Antibody substitutions against a DUF2922 domain-containing protein

The target is a DUF2922 domain-containing protein from Bacillaceae.

Target sequence: MTKRLELIFENEMGGNVTLTLDNPVYPANPVVISSAMDSIVAQNVFTSTGGEIKAKKAARIVDRTVEVIDI

Starting antibody Fv, with VH and VL each numbered sequentially: VH: EVQLVQSGAEVKKPGASVKVSCKASGYTGPLAFYHWVRQAPGQGLEWIGYIFTLLGLITYARKFQGRVTMTADTSTSTVYMELSSLRSEDTAVYYCARYSTEGPEPEYYWGQGTLVTVSS VL: DVQVTQSPSSLSASVGDRVTITCRSSQSLLSSKGKNFLSWYLHKPGKAPQLLIYEASNRASGVPDRFSGSGSGTDFTLTISSLQPEDFATYYCQQTKYTPYTFGQGTKVEIK

Structure prediction before any mutation:
Amino acid sequence: MTKRLELIFENEMGGNVTLTLDNPVYPANPVVISSAMDSIVAQNVFTSTGGEIKAKKAARIVDRTVEVIDI
Amino acid sequence: EVQLVQSGAEVKKPGASVKVSCKASGYTGPLAFYHWVRQAPGQGLEWIGYIFTLLGLITYARKFQGRVTMTADTSTSTVYMELSSLRSEDTAVYYCARYSTEGPEPEYYWGQGTLVTVSS
Amino acid sequence: DVQVTQSPSSLSASVGDRVTITCRSSQSLLSSKGKNFLSWYLHKPGKAPQLLIYEASNRASGVPDRFSGSGSGTDFTLTISSLQPEDFATYYCQQTKYTPYTFGQGTKVEIK
């Protein structure tokens, strides 16, 4: 099972833009992640259909598990 | 002061791959973007892509998508660019550049360049 | 892709001349935060590119005062107020608002 890190930004029109990273360092360090998101906003490294990235909004770890049922 | 030292010149045949390294020394804080730029003989500068090493966030120019792979080894402060399926038009000097906004001003440092020659 | 086009492609000048190079972008490079994502570089054969101007008008550290940048949106200018012998080089603008971060075709400044 792989963990995914989702970095959620707000664009200029108030919409969400999510960057997804596979196999992140775990456990997540919130200070480091927050600083990385600030650098991404400052660098203007991407844009969205709702305009430029305005601000960081949230970060989360998503973990998916699968249980195989033997039939 | 950051210094970037790139691997040496390479000669390759068409269809081969090349992997260029870029080792950073000095203060190399984690909030850095490493860009790759090339210049073919008689041509201008061409941006290839970047890697944000802390997160492994990568963006490639569409022209290189599918042929370029950027990686990093944080234990050695080294980033790599691998270009596959080489063609004669890939002959160029390849530069890495480190961009960081951790200080009060943007900081850009460039490697010395790596000549890659693709000849039949 | 955003195209940036420089003018002129080349020029001949003497030491002491005022030199002006323009860069035109196919899309606005002005952000909602009031920044212009346009940089100017100097490039000499056998050397790495050298950043001169970032955000259209900010001189990079260690760059002499004779270099200045101006403009906003789609039209930008690099000015060298008094050309020096070390300034004979090729100059590039680069937009950094939209990936791929495209360069202009270059302007070669040659000794007259």

Every structure here is predicted, and every verdict on binding is computed from those models rather than measured.

Problem. VH Leu31 rests against Ser35 and Ala36 on a target helix. What does the isomeric substitution L31I do?

Solution. Predicted affinity is about the same, and the starting design remains the incumbent, the best so far. The pose is too uncertain to say what isoleucine touches.

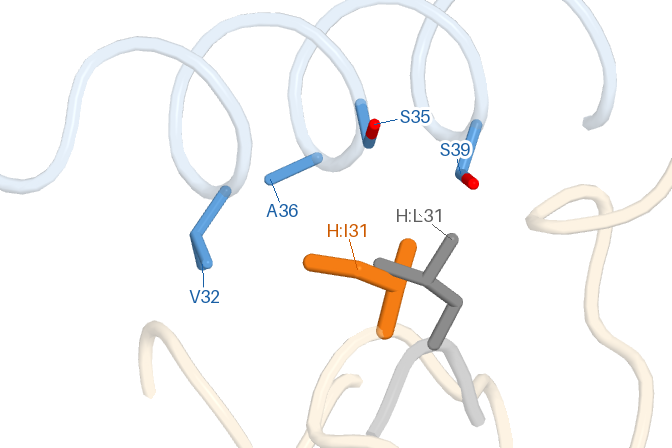
VH L31I near target Val32, Ser35, Ala36 and Ser39, with the old side chain gray, the new one orange and target residues blue. The close-ups each come from a single predicted structure, whose polar contacts are dashed; some don't hold up in repeat predictions, and the text doesn't count them.

Problem. VL Ser32 hydrogen-bonds to target Glu12 and, through its backbone, to target Glu52. How does S32M fare?

Solution. The design is level with the incumbent by the score. Methionine keeps the backbone bond and lies against target Glu12, so packing may make up for the lost hydrogen bond.

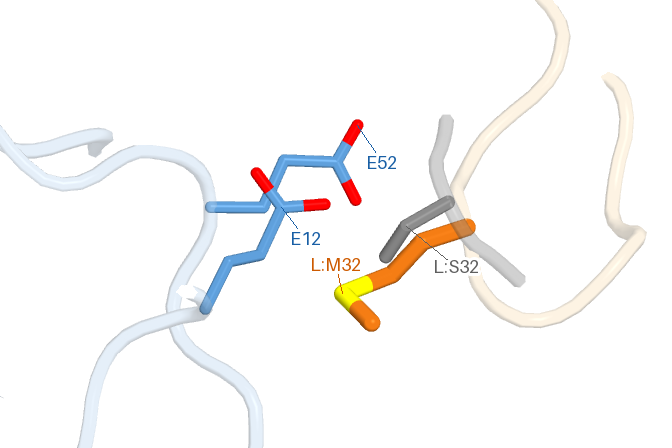
VL S32M beside target Glu12 and Glu52.

Problem. VH Leu54 contacts target Val32, while VL Ser31 only grazes target Glu52. What follows from VH L54F + VL S31R?

Solution. Predicted binding hardly changes, and neither substitution is kept. Arginine could in principle pair with glutamate, but neither new side chain can be placed reliably.

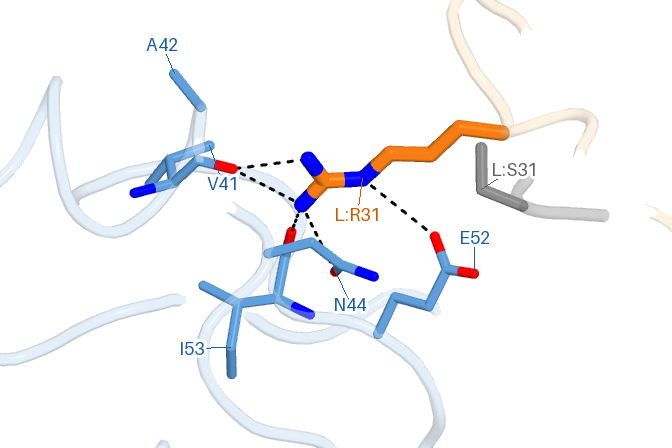
VL S31R near target Asn44, Glu52 and Ile53.

Problem. VH Leu55 sits against target Leu21 and Ala36, and VL Ser31 lies at the fringe of target Glu52. Does VH L55I + VL S31D shift the balance?

Solution. By the score it does not, so the incumbent stays. Isoleucine retains target Leu21 while losing Ala36, and aspartate only brushes target Glu52. A similar hydrophobic side chain and a peripheral charge appear tolerable together.

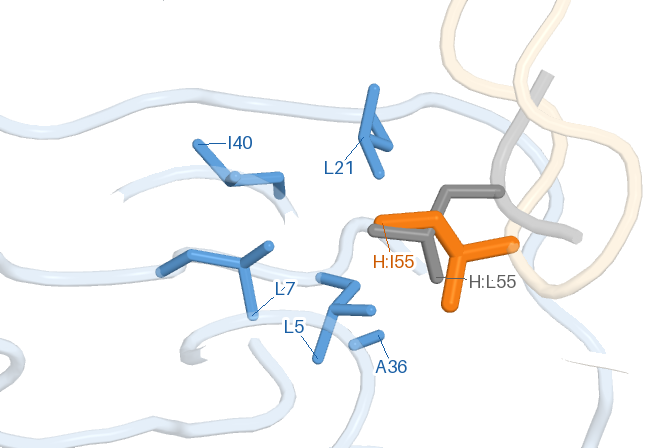
VH L55I among target Leu7, Leu21, Ala36 and Ile40.

Problem. VH Leu57 touches Leu19 on a target strand and Ile40 on the target helix. What happens with L57V?

Solution. Predicted affinity falls. The model gives no dependable pose, but valine is one carbon shorter and may be unable to span these two hydrophobic residues.

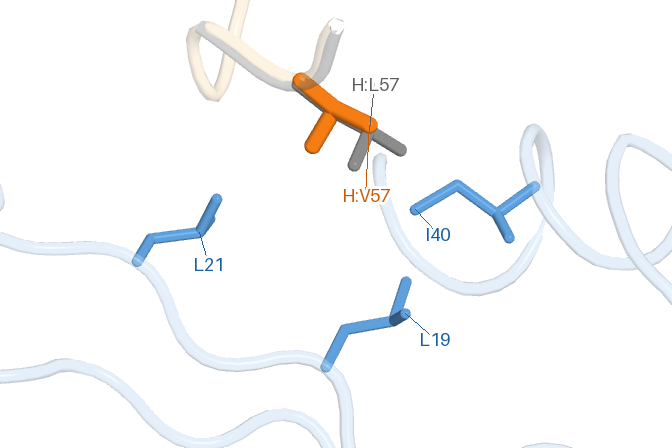
VH L57V laid onto the incumbent's pose, near target Leu19, Leu21 and Ile40.

Problem. VH Leu54 meets target Val32, and VH Tyr99 both packs against and hydrogen-bonds to target Gln43. What should we expect from VH L54Y + VH Y99L?

Solution. The pair is predicted to improve binding greatly, and this design becomes the incumbent. VH Tyr54 still meets target Val32, and VH Leu99 touches target Gln43 without the hydrogen bond. VH Thr101 gains packing against target Ser39 and Gln43, while VH Phe33, VL Lys97 and VL Tyr98 each lose some. The smaller leucine may let its loop settle against the helix, though either substitution could be responsible for the gain.

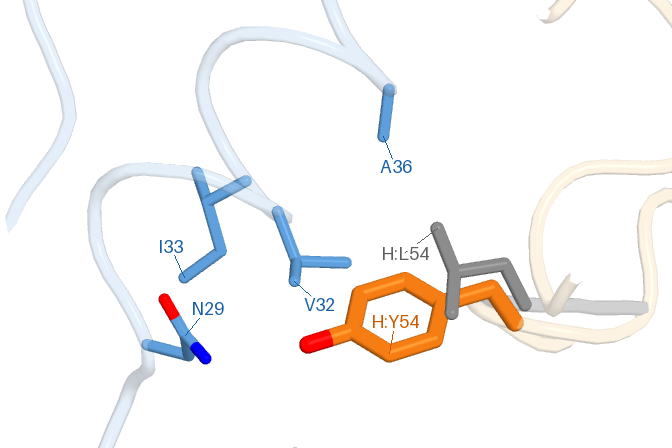
VH L54Y near target Asn29, Val32, Ile33 and Ala36.

Problem. VH Leu99 now contacts target Gln43, and VL Tyr101 skims target Gln43, Asn44 and Val45. Where does VH L99Y + VL Y101H rank?

Solution. It is inferior by the score. The hydrogen bond to target Gln43 returns, but VH Thr101 loses its packing and the histidine makes no lasting contact. Restoring a hydrogen bond evidently need not help, although the cost could come from either chain.

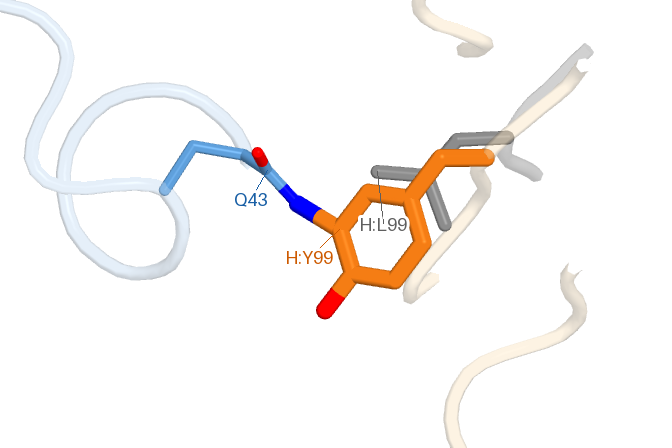
VH L99Y beside target Gln43.

Problem. VH Thr101 hydrogen-bonds to target Ser39 and packs against it and Gln43; VL Tyr101 lightly touches target Gln43 through Val45. What comes of VH T101D + VL Y101M?

Solution. The pair is predicted to destabilize the complex. Aspartate hydrogen-bonds to both target Ser39 and Gln43 but stops packing against the latter, and methionine finds no consistent partner. Partly burying a charge or removing the aromatic ring could explain the loss.

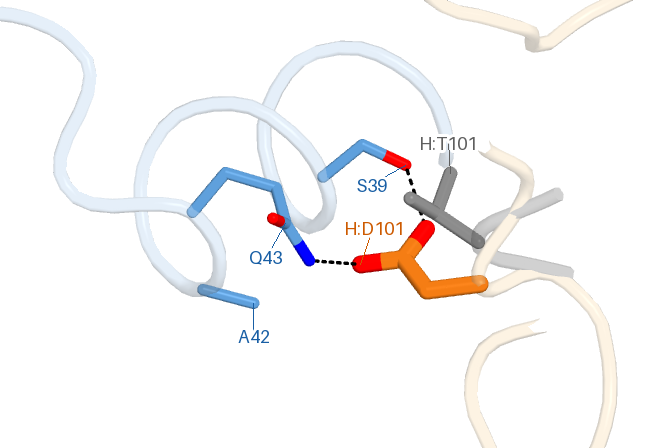
VH T101D near target Ser39, Ala42 and Gln43.

Problem. In the incumbent, VH Leu55 nestles among target Leu7, Leu21 and Ala36, and VH Leu99 meets target Gln43. How does VH L55T + VH L99P compare?

Solution. Predicted affinity falls sharply, and no trustworthy pose emerges. Threonine brings a hydroxyl to a hydrophobic patch, and proline restricts the loop backbone. Either or both might be to blame.

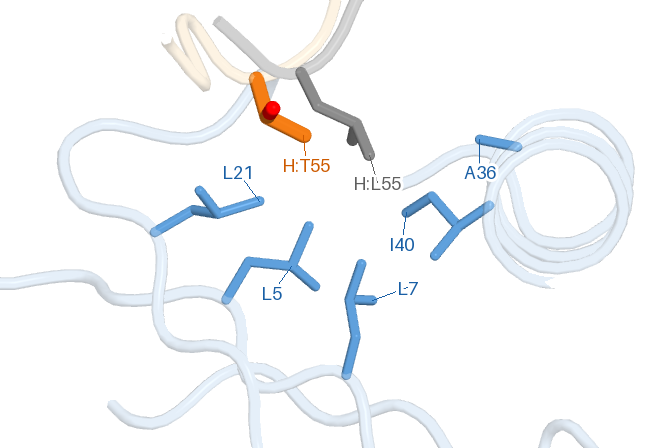
VH L55T laid onto the incumbent's pose, among target Leu7, Leu21, Ala36 and Ile40.

Problem. VH Tyr54 lies against target Val32. What is the effect of Y54F, which removes only its hydroxyl?

Solution. It is predicted to impair binding. Phenylalanine keeps target Val32 and even adds Ala36, so the contacts do not explain the decline. The comparison nevertheless suggests that the hydroxyl contributes.

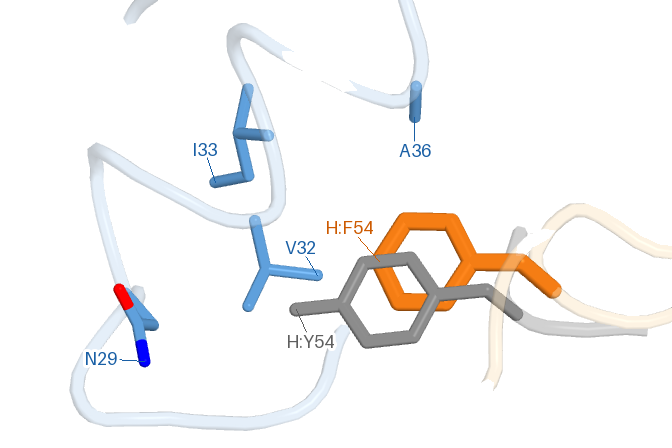
VH Y54F near target Asn29, Val32, Ile33 and Ala36.

Problem. VH Leu31 covers the small target residues Ser35 and Ala36. What does L31R do here?

Solution. The design is far inferior by the score. Its pose is uncertain, but since isoleucine is tolerated, a reasonable inference is that this stretch of helix suits a compact hydrophobic group better than a long, charged one.

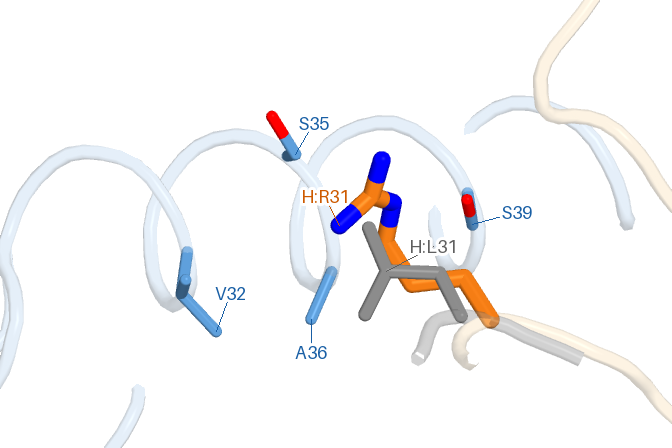
VH L31R near target Val32, Ser35, Ala36 and Ser39.

Problem. VH Phe33 contacts target Gln43 and Val45. How does the larger ring of F33W fare?

Solution. It is predicted to stabilize the complex and is carried forward. Tryptophan keeps both contacts, reaches target Ile40 and hydrogen-bonds to target Ser39. The indole offers more surface and an NH donor, which apparently outweigh the packing lost by VH Leu99 and VH Thr101.

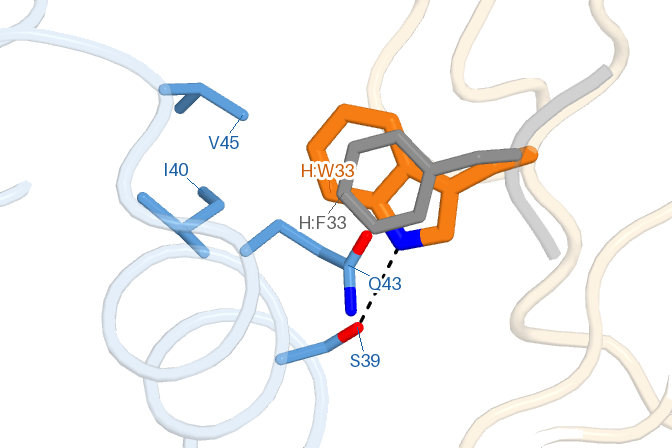
VH F33W among target Ser39, Ile40, Gln43 and Val45.

Problem. With VH Trp33 in place, VH Thr101 just hydrogen-bonds to target Ser39. What does VH T101D do alone?

Solution. Predicted affinity holds steady, and threonine stays. Aspartate bonds to target Ser39 and Gln43 and packs against Ser39, gains perhaps offset by the cost of stripping water from its charge. This points to VL Y101M as the liability in the earlier pair, although the surrounding design has changed.

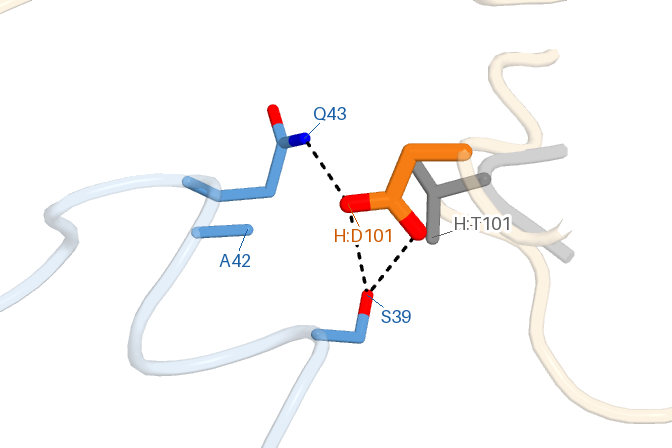
VH T101D beside target Ser39, Ala42 and Gln43.

Problem. VH Thr101 carries a methyl group beside the hydroxyl available to target Ser39. What if VH T101S removes that methyl?

Solution. The score is essentially unmoved, as is the incumbent. Serine preserves the hydrogen bond, suggesting that the methyl is dispensable. A new bond from VL Lys33 to the backbone of target Ile53 brings no evident advantage.

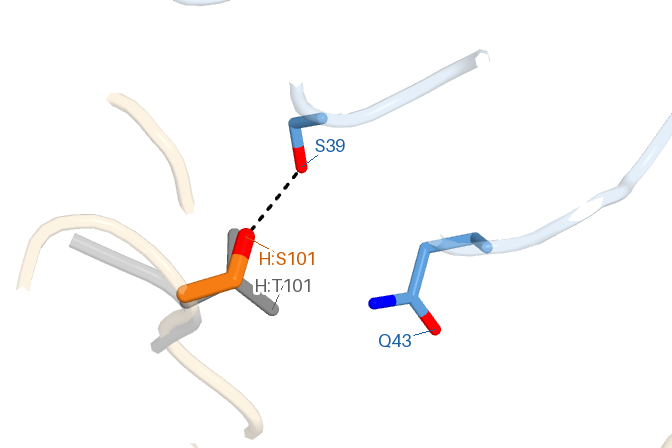
VH T101S beside target Ser39 and Gln43.

Problem. VL Ser32 now hydrogen-bonds to target Glu12 and Glu52, while VL Tyr101 grazes target Gln43 and Val45. What results from VL S32D + VL Y101R?

Solution. Together they are predicted to impair binding. Arginine bonds to the backbone of target Gln43, and other VL hydrogen bonds rearrange, but aspartate puts negative charge close to both glutamates. Repulsion is a plausible cause, though losing the tyrosine may also matter.

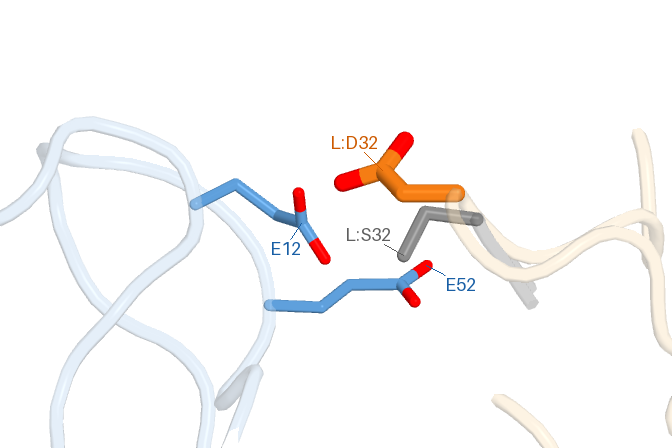
VL S32D beside target Glu12 and Glu52.

Problem. VH Phe52 presses against target Ala36 and Ile40. What happens when F52L replaces its ring?

Solution. Predicted affinity rises, making this design the incumbent. Leucine keeps only target Ile40, but VH Pro30 now touches target Val32, and VH Tyr54 reaches target Val25 and hydrogen-bonds to the backbone of target Asn29. VH Thr101 loses its bond to target Ser39. Less bulk at one position may allow the neighbors to fit more closely.

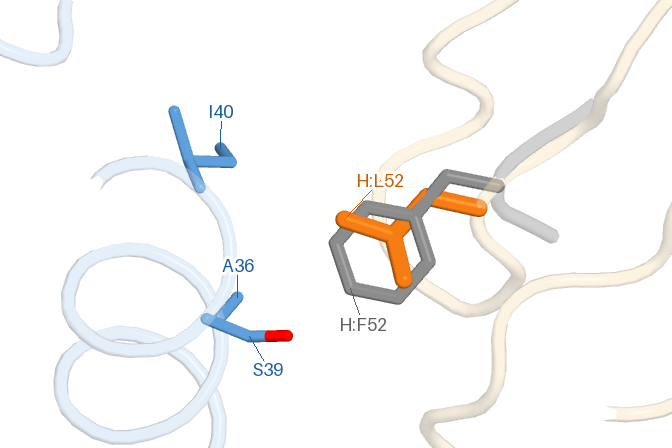
VH F52L near target Ala36, Ser39 and Ile40.

Problem. VH Leu55 contacts target Leu21 and Ala36. How does the similarly shaped side chain of L55D perform?

Solution. It is predicted to destabilize the complex severely. No reliable pose is available, but burying a carboxylate against nonpolar residues is probably costly. That reading fits both the tolerated pair containing isoleucine and the poor one containing threonine.

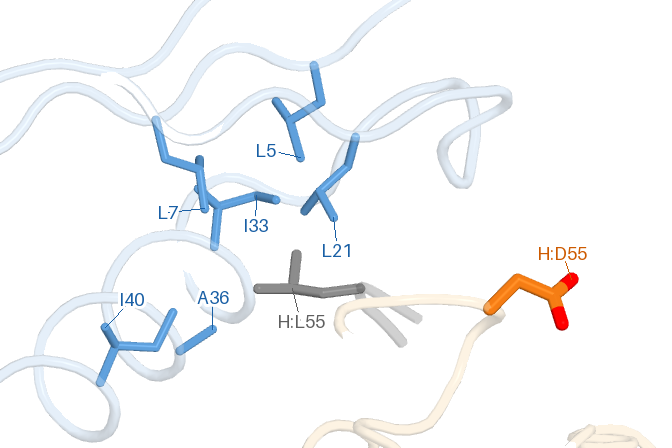
VH L55D laid onto the incumbent's pose, among target Leu7, Leu21, Ala36 and Ile40.

Problem. VH Tyr54 packs against target Val25, Val32 and Ile33 and hydrogen-bonds to the backbone of target Asn29. What does Y54Q do?

Solution. Predicted affinity falls steeply, and the glutamine cannot be placed with confidence. An amide can form hydrogen bonds, but it presumably cannot replace the broad ring against these hydrophobic side chains.

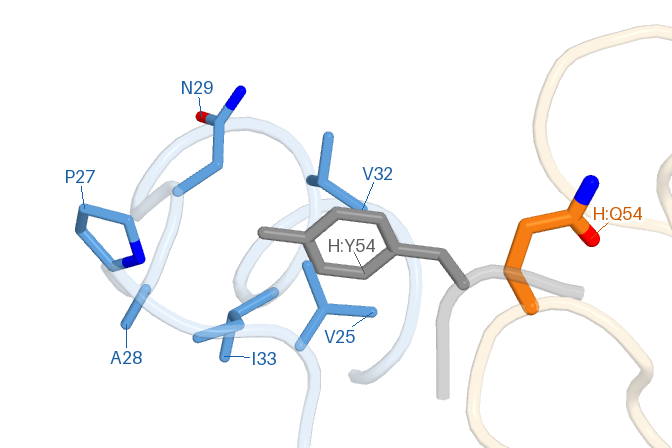
VH Y54Q near target Val25, Asn29, Val32 and Ile33.

The best design overall carries F33W + F52L + L54Y + Y99L, all in VH. It is far superior to the start by the score, and its interface is predicted with confidence.

Final sequence: VH: EVQLVQSGAEVKKPGASVKVSCKASGYTGPLAWYHWVRQAPGQGLEWIGYILTYLGLITYARKFQGRVTMTADTSTSTVYMELSSLRSEDTAVYYCARLSTEGPEPEYYWGQGTLVTVSS VL: DVQVTQSPSSLSASVGDRVTITCRSSQSLLSSKGKNFLSWYLHKPGKAPQLLIYEASNRASGVPDRFSGSGSGTDFTLTISSLQPEDFATYYCQQTKYTPYTFGQGTKVEIK

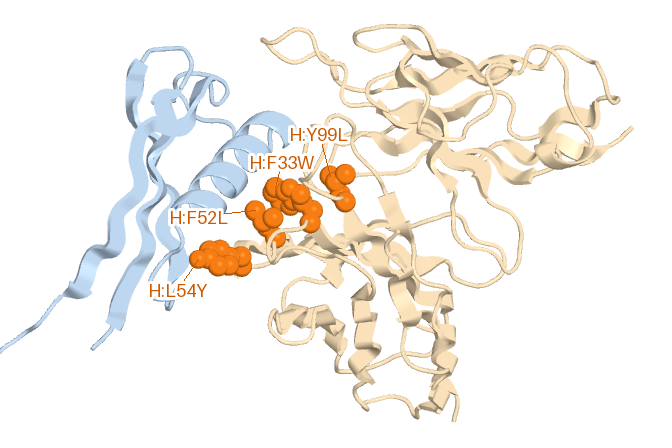
The final complex, with the target pale blue, the binder pale orange and side chains that differ from the start as orange spheres.

What, then, does this target want from a binder? The predictions favor hydrophobic cover over its helix and adjoining strands. That means leucine at VH 55, or perhaps isoleucine, against target Leu21; leucine at VH 57 reaching target Leu19, Leu21, Ile40 and Phe46; and leucine or isoleucine at VH 31 by target Ser35 and Ala36. At VH 52, leucine is preferred to the bulkier phenylalanine.

They also favor two aromatic residues that both pack and hydrogen-bond: VH Trp33 by target Ser39 and Ile40, and VH Tyr54 by target Asn29 and Val32. Leucine at VH 99 and tyrosine at VL 101 accompany the better designs, though neither is tested alone. VH 101 accepts threonine, serine or aspartate. At the target's acidic edge, VL Ser32 hydrogen-bonds to target Glu12 and Glu52, although methionine is tolerated, and VL Lys97 forms a salt bridge with target Glu52.

The predictions argue against arginine at VH 31, aspartate at VH 55, a shorter side chain at VH 57, and loss of either the ring or the hydroxyl at VH 54. Less certainly, because each comes paired with another substitution, they disfavor threonine at VH 55, proline at VH 99 and negative charge at VL 32.